The starting design is an antibody Fv that sits against the strands and neighbouring loops of the ApaG domain of human F-box only protein 3.

Target: VATTGDITVSVSTSFLPELSSVHPPHYFFTYRIRIEMSKDALPEKACQLDSRYWRITNAKGDVEEVQGPGVVGEFPIISPGRVYEYTSCTTFSTTSGYMEGYYTFHFLYFKDKIFNVAIPRFHMACPTFRV

Starting design: VH: QVQLQESGAGLVKPSETLSLTCGVAGGSVSGANNSWIRQPPGKGLEWIGEILLGGDTNYNPSLKSRVTISVDTSKSQFSLKLSSVTAADTAVYYCARADHLFNESHVFAYWGQGTLVTVSS VL: DIQMTQSPSILSASVGDRVTITCRASQSIGGLLAWYQQKPGKAPTLVIYDASKLHSGVPSRFSGTESGTEFTLTISSLQPDDFATYYCQQGKGGSRTFGQGTKLEIK

Co-folded model of the target and the binder:
Amino acid sequence: VATTGDITVSVSTSFLPELSSVHPPHYFFTYRIRIEMSKDALPEKACQLDSRYWRITNAKGDVEEVQGPGVVGEFPIISPGRVYEYTSCTTFSTTSGYMEGYYTFHFLYFKDKIFNVAIPRFHMACPTFRV
Amino acid sequence: QVQLQESGAGLVKPSETLSLTCGVAGGSVSGANNSWIRQPPGKGLEWIGEILLGGDTNYNPSLKSRVTISVDTSKSQFSLKLSSVTAADTAVYYCARADHLFNESHVFAYWGQGTLVTVSS
Amino acid sequence: DIQMTQSPSILSASVGDRVTITCRASQSIGGLLAWYQQKPGKAPTLVIYDASKLHSGVPSRFSGTESGTEFTLTISSLQPDDFATYYCQQGKGGSRTFGQGTKLEIK
């Protein structure tokens, strides 16, 4: 969980063994993002998500960066008391890894004003790894 | 190194159901967005629909009443059924997919070779 | 639904030319635009995604730009391998829409 101004970002993750393999190593995870604005925020704080940035690190320290428009093909408007949720996925060649980054927003009523909202680092690990 | 290969009957009679499968190698069939696109001979590309990771489907509104896309994880395949076909459904049919790096961009990073399906009496 | 209008339908050019193909969206798509190259008898291949990002292995002479709802594919110095049909595709929301295509022909 991380809060930037009036916006809070929460993450939950799941390992999906049915979509994973050991040979070749392919460990599949989903993550669910919740983006919400405090109901007490001023109406002028309403904003729209423009882009995402991710830094994705596996257990070997390999880093991959992703920057792109929107999230899952959408550009949600976040206003006081609103919650937006979405699910996406990642894979690692290692049994664990982590993701972190930020979303870039603009204020809906002041479109020249942009700001970043932190995405807290979250870790993903296979619950069981046996030889 | 995801590899896709379409298979199914190349000739379908009018009013019947066109049925194709796409075999997925080098990746999990359910671990990405999987799509069908077609191209009538000499014409442009037309998106038919997709089955998203998680199982939800989106279909081209002009085809939606006739389209079903599904996944068979045990066979590492996804499939297309297009009912009540006419000569207008004659096309090369492609399967395509986007892995986790491209799934939020909704692009088609990997394509099958395509298979011609002819609708003829 | 989001319509993609591509122009021109046919473009004749010579090796070495700078060429530009345009695609216009009927509403904002926020940069969720891809460009594909297709040669006769072959499947399309991804050239540009997210309006301006080069897909791995695509030569640097290809570039994409975005201005509002107008998107441009540019080839800075046309090579023999670039004669093909080009399609744009939008990816916003729950639908994917292709432009009608631009056939790039040798003059």

Every structure and binding outcome here comes from computation, not measurement. Residues are numbered sequentially along each chain.

In CDR-H3, heavy-chain E104 pairs with target R52 and joins heavy-chain H106 in holding target V72. Heavy-chain L53 in CDR-H2 rests on target strand residues F28 and C89, while the light chain covers target P69, G73 and F75. Each variant is built on and compared with the incumbent, the best design so far.

Would heavy-chain S30F + light-chain G31L disrupt binding? The CDR-H1 serine lies against target L19, and the CDR-L1 glycine grazes target P69.

Prediction: Yes, modelled binding weakens, and the start remains the incumbent. The phenylalanine meets target L19 and the leucine target P69. These look like reasonable hydrophobic pairings, so the contacts do not explain the loss.

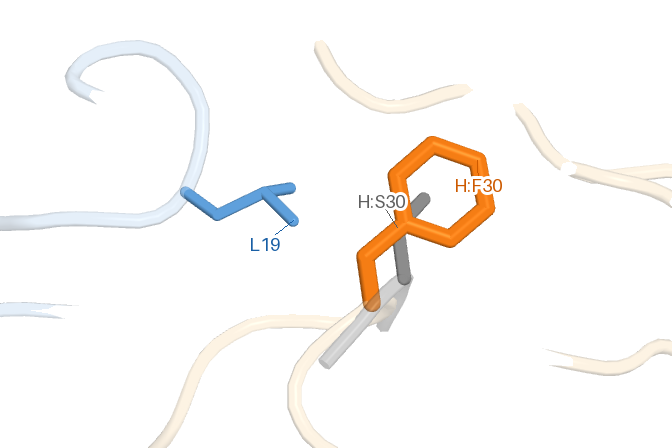
Heavy-chain S30F beside target L19, with the old side chain gray, the new one orange and target residues blue. Throughout, dashed lines are the polar contacts of just the one model drawn; a bond that most other predictions lack is treated as absent in the text.

Would you expect heavy-chain G31L + S105E to loosen the binder's hold? The glycine brushes target F28 and C89, and the serine brushes target R52.

Prediction: Yes, the predicted hold loosens greatly. No reliable pose emerges, so neither mutation can be singled out.

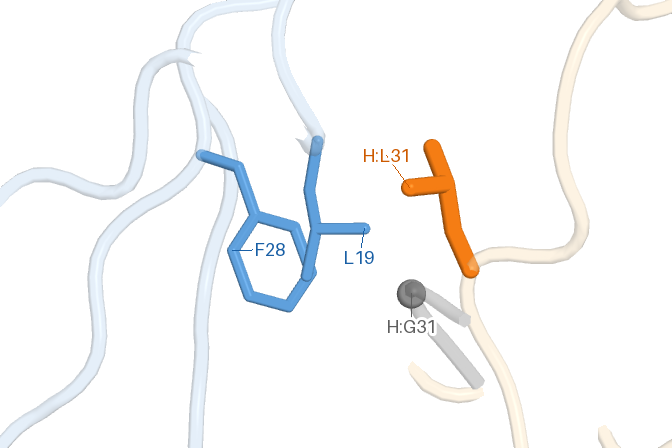
Heavy-chain G31L with target L19 and F28.

Is light-chain K53N + G91S predicted to be the better binder? The CDR-L2 lysine hydrogen-bonds to the backbone of target Q67, and the glycine just reaches target G73.

Prediction: No, it is predicted comparable, and the incumbent stays. Asparagine keeps the backbone bond, which apparently needs no positive charge, and serine remains marginal. Some heavy-chain hydrogen bonds are traded for others.

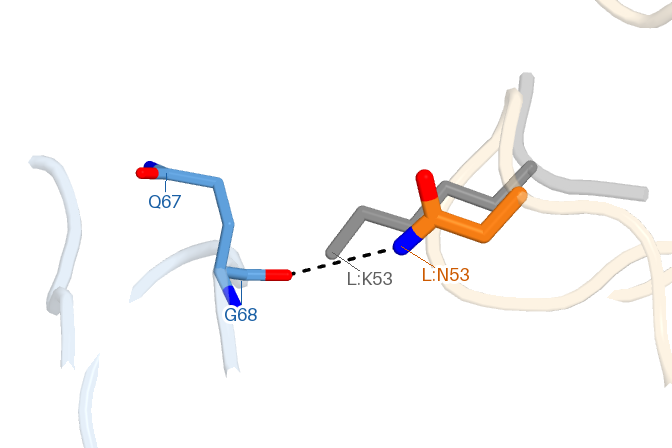
Light-chain K53N with target Q67 and G68.

What verdict would you give heavy-chain S30G + E104N? The serine touches target L19. The glutamate forms a salt bridge with target R52 and hydrogen-bonds to target S88 and the V72 backbone.

Prediction: Neutral; computed binding is flat, and neither mutation is kept. Glycine only skims target L19. Asparagine loses the salt bridge but retains both hydrogen bonds and adds a backbone bond to target G73, suggesting that the charge is dispensable.

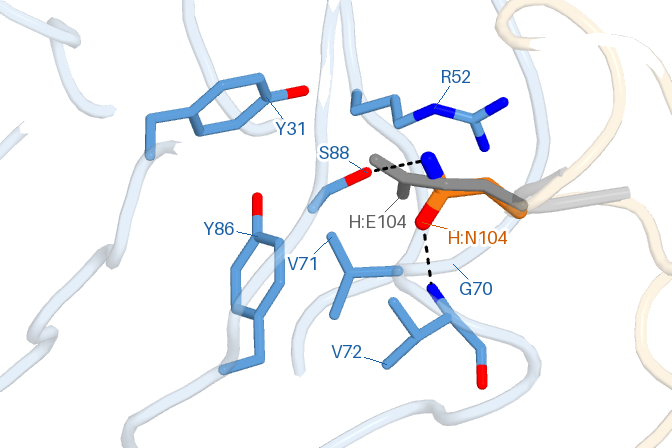
Heavy-chain E104N with target R52, V72 and S88.

Is heavy-chain L53V + L101V bad news for binding? The first leucine rests on target F28 and C89, the second on target E64.

Prediction: No, it is predicted to be neither good nor bad, and the leucines stay. Heavy-chain V53 keeps the same partners, while heavy-chain V101 hardly reaches target E64. Shortening the pair seems to cost little.

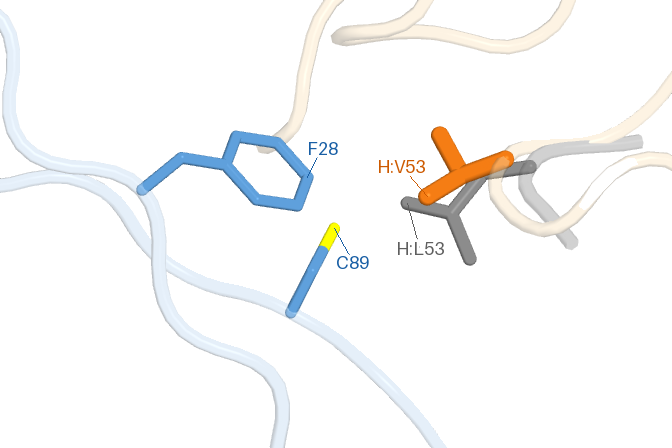
Heavy-chain L53V with target F28 and C89.

Would heavy-chain E104Q alone disrupt binding? It neutralises the glutamate that engages target R52, V72 and S88.

Prediction: No, modelled binding looks undisturbed, and the incumbent stands. Glutamine keeps the bond to the target V72 backbone and gains bonds to target Y31 and G73, while heavy-chain S105 bonds to target R52. Neutral hydrogen bonds may make up for the salt bridge.

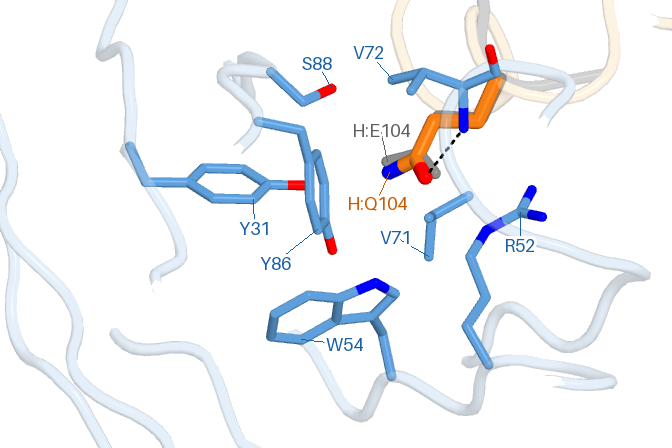
Heavy-chain E104Q with target Y31, R52, V72 and S88.

Would you expect heavy-chain E104G + light-chain D50F to loosen the hold? The glutamate bonds to target R52, V72 and S88, and the CDR-L2 aspartate lies on target P69.

Prediction: Yes, the computed hold is far looser. Glycine makes no lasting contact, phenylalanine covers target G68 and P69, and the pose moves, with light-chain K53 losing its bond to target Q67. Removing the polar CDR-H3 side chain is a plausible cause, though the added ring may contribute.

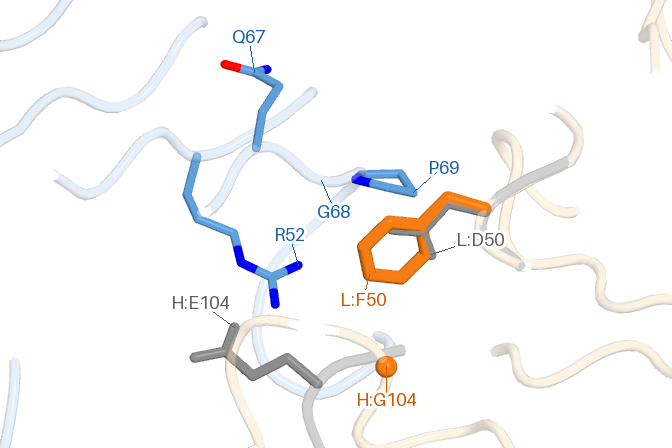
Heavy-chain E104G + light-chain D50F with target R52, Q67, G68 and P69, the old binder overlaid on the new pose.

Is heavy-chain L53F + L101R predicted to be the better binder? The CDR-H2 leucine contacts target F28 and C89, and the CDR-H3 leucine contacts target E64.

Prediction: Yes, it is predicted better and becomes the incumbent. Phenylalanine lies along target T87, S88 and C89, and arginine rests against target E64. A broad ring may cover the strand better, and a positive charge may suit the glutamate, but this variant cannot separate the two.

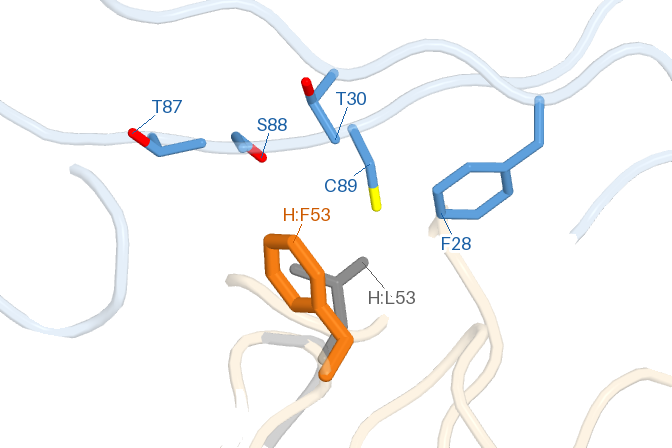
Heavy-chain L53F with target F28, T87, S88 and C89.

What verdict would you give heavy-chain G31W + H100M? The glycine lightly touches target L19 and F28, as the histidine does target C89, T90 and T91.

Prediction: Neutral; expected binding is level, and the pair is not kept. Tryptophan spreads over target L16, L19, F28 and T30, and methionine over target F28, C89 and T91. Heavy-chain F53 loses target C89, so the new packing may partly just replace the old.

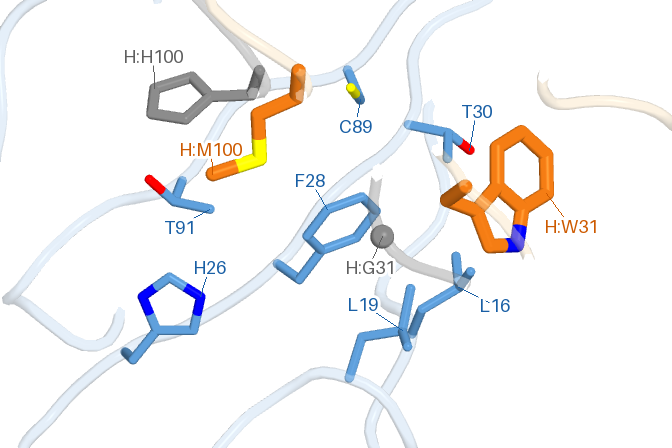
Heavy-chain G31W + H100M with target L16, L19, F28, C89 and T91.

Is heavy-chain G31F + H106L bad news for binding? The glycine grazes target L19 and F28. The histidine lies against target V72 and hydrogen-bonds to the backbone of target V72 and G73.

Prediction: Yes, predicted binding falls. Phenylalanine finds a broad patch including target L19, F28 and C89, but the binder repositions and heavy-chain F53 leaves its strand. Leucine still touches target V72 without the hydrogen bonds. Either displacement of the ring or the missing bonds could be responsible.

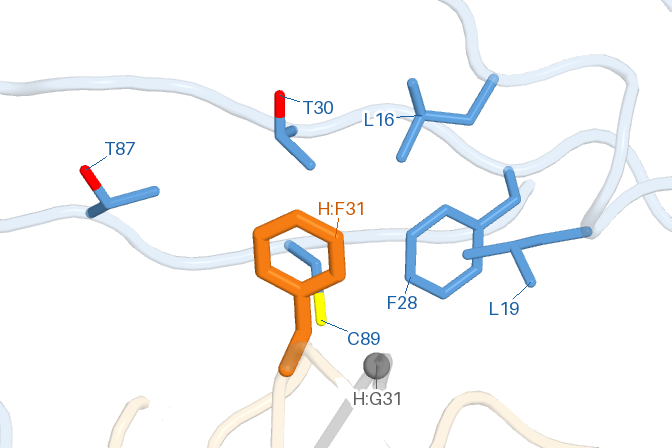
Heavy-chain G31F with target L19, F28, T87 and C89, the old binder overlaid on the new pose.

Would light-chain K92T disrupt binding? In the incumbent, this CDR-L3 lysine only skims target G73 and F75.

Prediction: No, computed binding looks undisturbed, and lysine stays. Threonine skims the same residues, suggesting that this side chain contributes little.

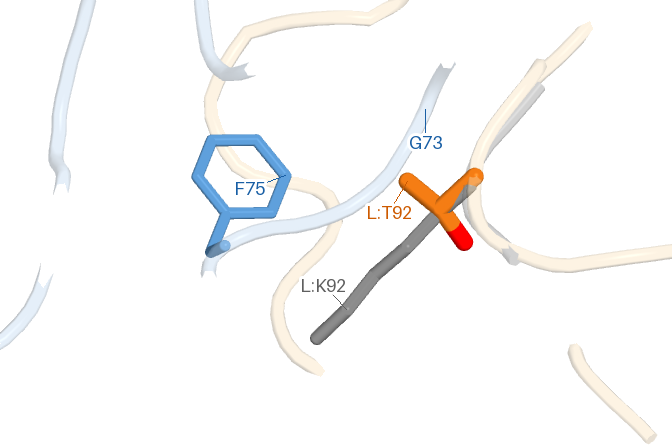
Light-chain K92T with target G73 and F75.

Would you expect heavy-chain S30R + N103H to loosen the hold? The serine sits on target L19, and the CDR-H3 asparagine scarcely reaches target C89.

Prediction: No, the modelled hold tightens slightly, making this the incumbent. Arginine keeps the target L19 contact, while histidine settles against target C89 and hydrogen-bonds to target S88. Closer contact with the strand may help, though neither mutation is tested alone.

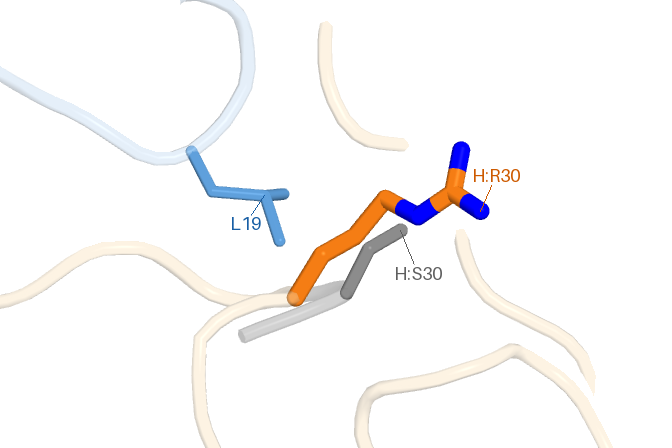
Heavy-chain S30R with target L19.

Is heavy-chain R101L + H103N, which restores two starting residues, predicted to be the better binder? The arginine now forms a salt bridge with target E64, and the histidine engages target S88 and C89.

Prediction: No, it is predicted comparable, so the incumbent stays. Leucine touches target E64 without a salt bridge, and asparagine loses the target S88 bond. That this costs so little hints that heavy-chain F53 and R30 matter more to the earlier gains than their partner mutations.

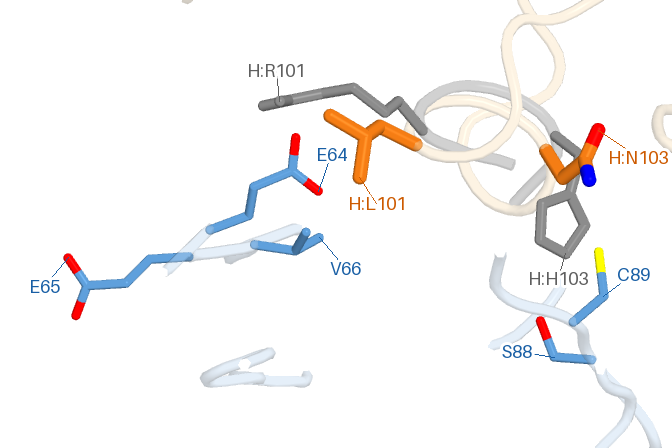
Heavy-chain R101L + H103N with target E64, S88 and C89.

What verdict would you give heavy-chain G54L? This CDR-H2 glycine has no consistent contact with the target.

Prediction: Favourable; computed binding goes up, and the variant becomes the incumbent. Leucine takes over target T87 from heavy-chain F53, which stays on target S88 and C89. The gain belongs to this single mutation, probably because the two side chains cover the strand more fully than one.

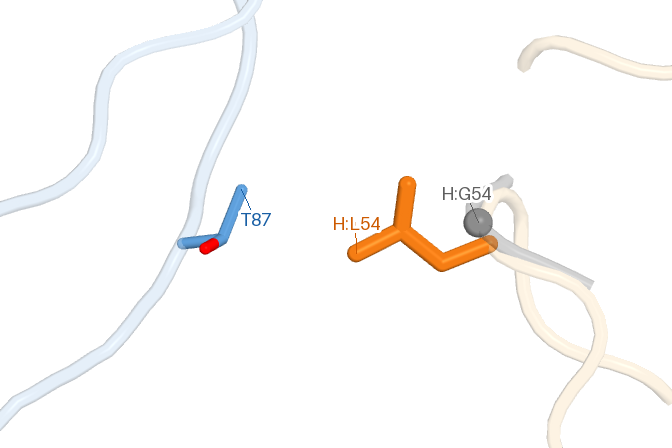
Heavy-chain G54L with target T87.

Is light-chain G30F + G91N bad news for binding? The CDR-L1 glycine brushes target P69 and F75, and the CDR-L3 glycine brushes target G73.

Prediction: Yes, predicted binding drops sharply. Phenylalanine meets target F75 and asparagine stays peripheral, but heavy-chain E104 and H106 both lose their bonds to the target V72 backbone. Added bulk near this target loop may unsettle the grip of CDR-H3.

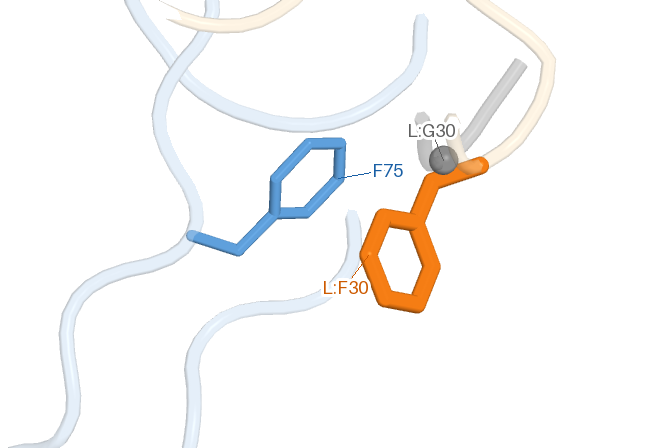
Light-chain G30F with target F75.

Would heavy-chain E104W disrupt binding? The glutamate still pairs with target R52 and bonds to target S88 and the V72 backbone.

Prediction: Yes, modelled binding weakens. Tryptophan contacts target V72, S88 and C89 and keeps a bond to S88, but neither it nor heavy-chain H106 bonds to the target V72 backbone. Since asparagine and glutamine are tolerated, bulk and lost backbone bonds are likelier causes than lost charge.

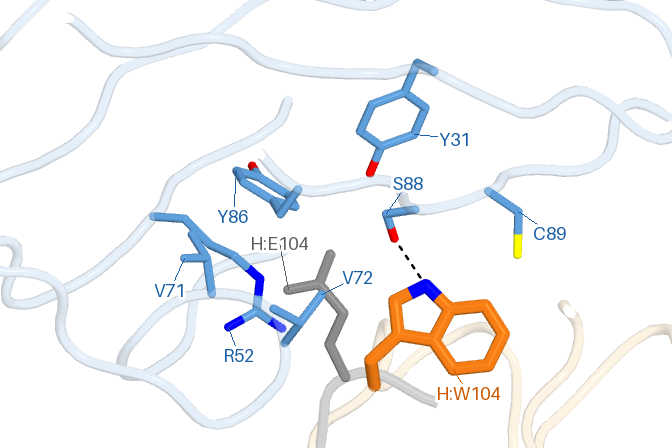
Heavy-chain E104W with target R52, V72, S88 and C89.

The best design overall carries heavy-chain S30R + L53F + G54L + L101R + N103H with an unchanged light chain. It is predicted to bind far better than the start, through a confidently modelled interface.

Final design: VH: QVQLQESGAGLVKPSETLSLTCGVAGGSVRGANNSWIRQPPGKGLEWIGEILFLGDTNYNPSLKSRVTISVDTSKSQFSLKLSSVTAADTAVYYCARADHRFHESHVFAYWGQGTLVTVSS VL: DIQMTQSPSILSASVGDRVTITCRASQSIGGLLAWYQQKPGKAPTLVIYDASKLHSGVPSRFSGTESGTEFTLTISSLQPDDFATYYCQQGKGGSRTFGQGTKLEIK

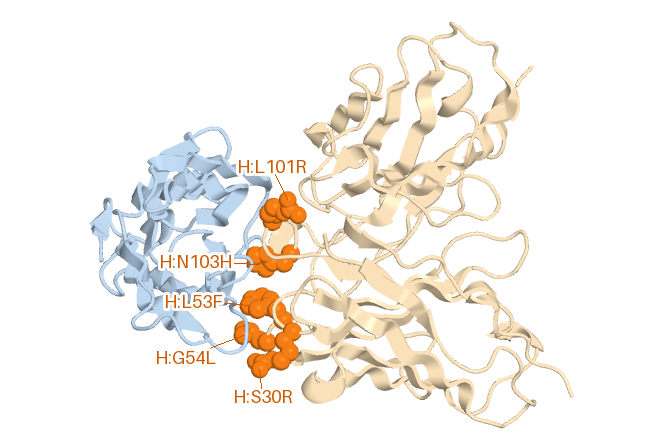
The final complex, with the target pale blue, the binder pale orange and side chains that differ from the start as orange spheres.

Against this target, the predictions favour hydrophobic cover on the strand from T87 to C89, supplied by an aromatic ring at heavy-chain 53 and leucine at heavy-chain 54. Heavy-chain H100 and H103 add hydrogen bonds to target T91 and S88, and heavy-chain R30 rests on target L19, although heavy-chain H103 and R101 can revert together with little predicted effect.

At the target V72 loop, they favour polar side chains that reach the backbone: glutamate, glutamine or asparagine at heavy-chain 104, and probably histidine at heavy-chain 106. The light chain completes the interface, with its L32 and D50 on target P69, its G93 bonded to target G73, and a donor such as lysine or asparagine at its position 53 for target Q67.

The predictions disfavour tryptophan at heavy-chain 104 and, on the evidence of a paired mutation, glycine there. Bulky replacements for the glycines at heavy-chain 31 and light-chain 30 and 31, each tested only in pairs, never improve predicted binding and usually accompany a loss. Extra packing looks most useful where it leaves the existing strand contacts and backbone hydrogen bonds in place.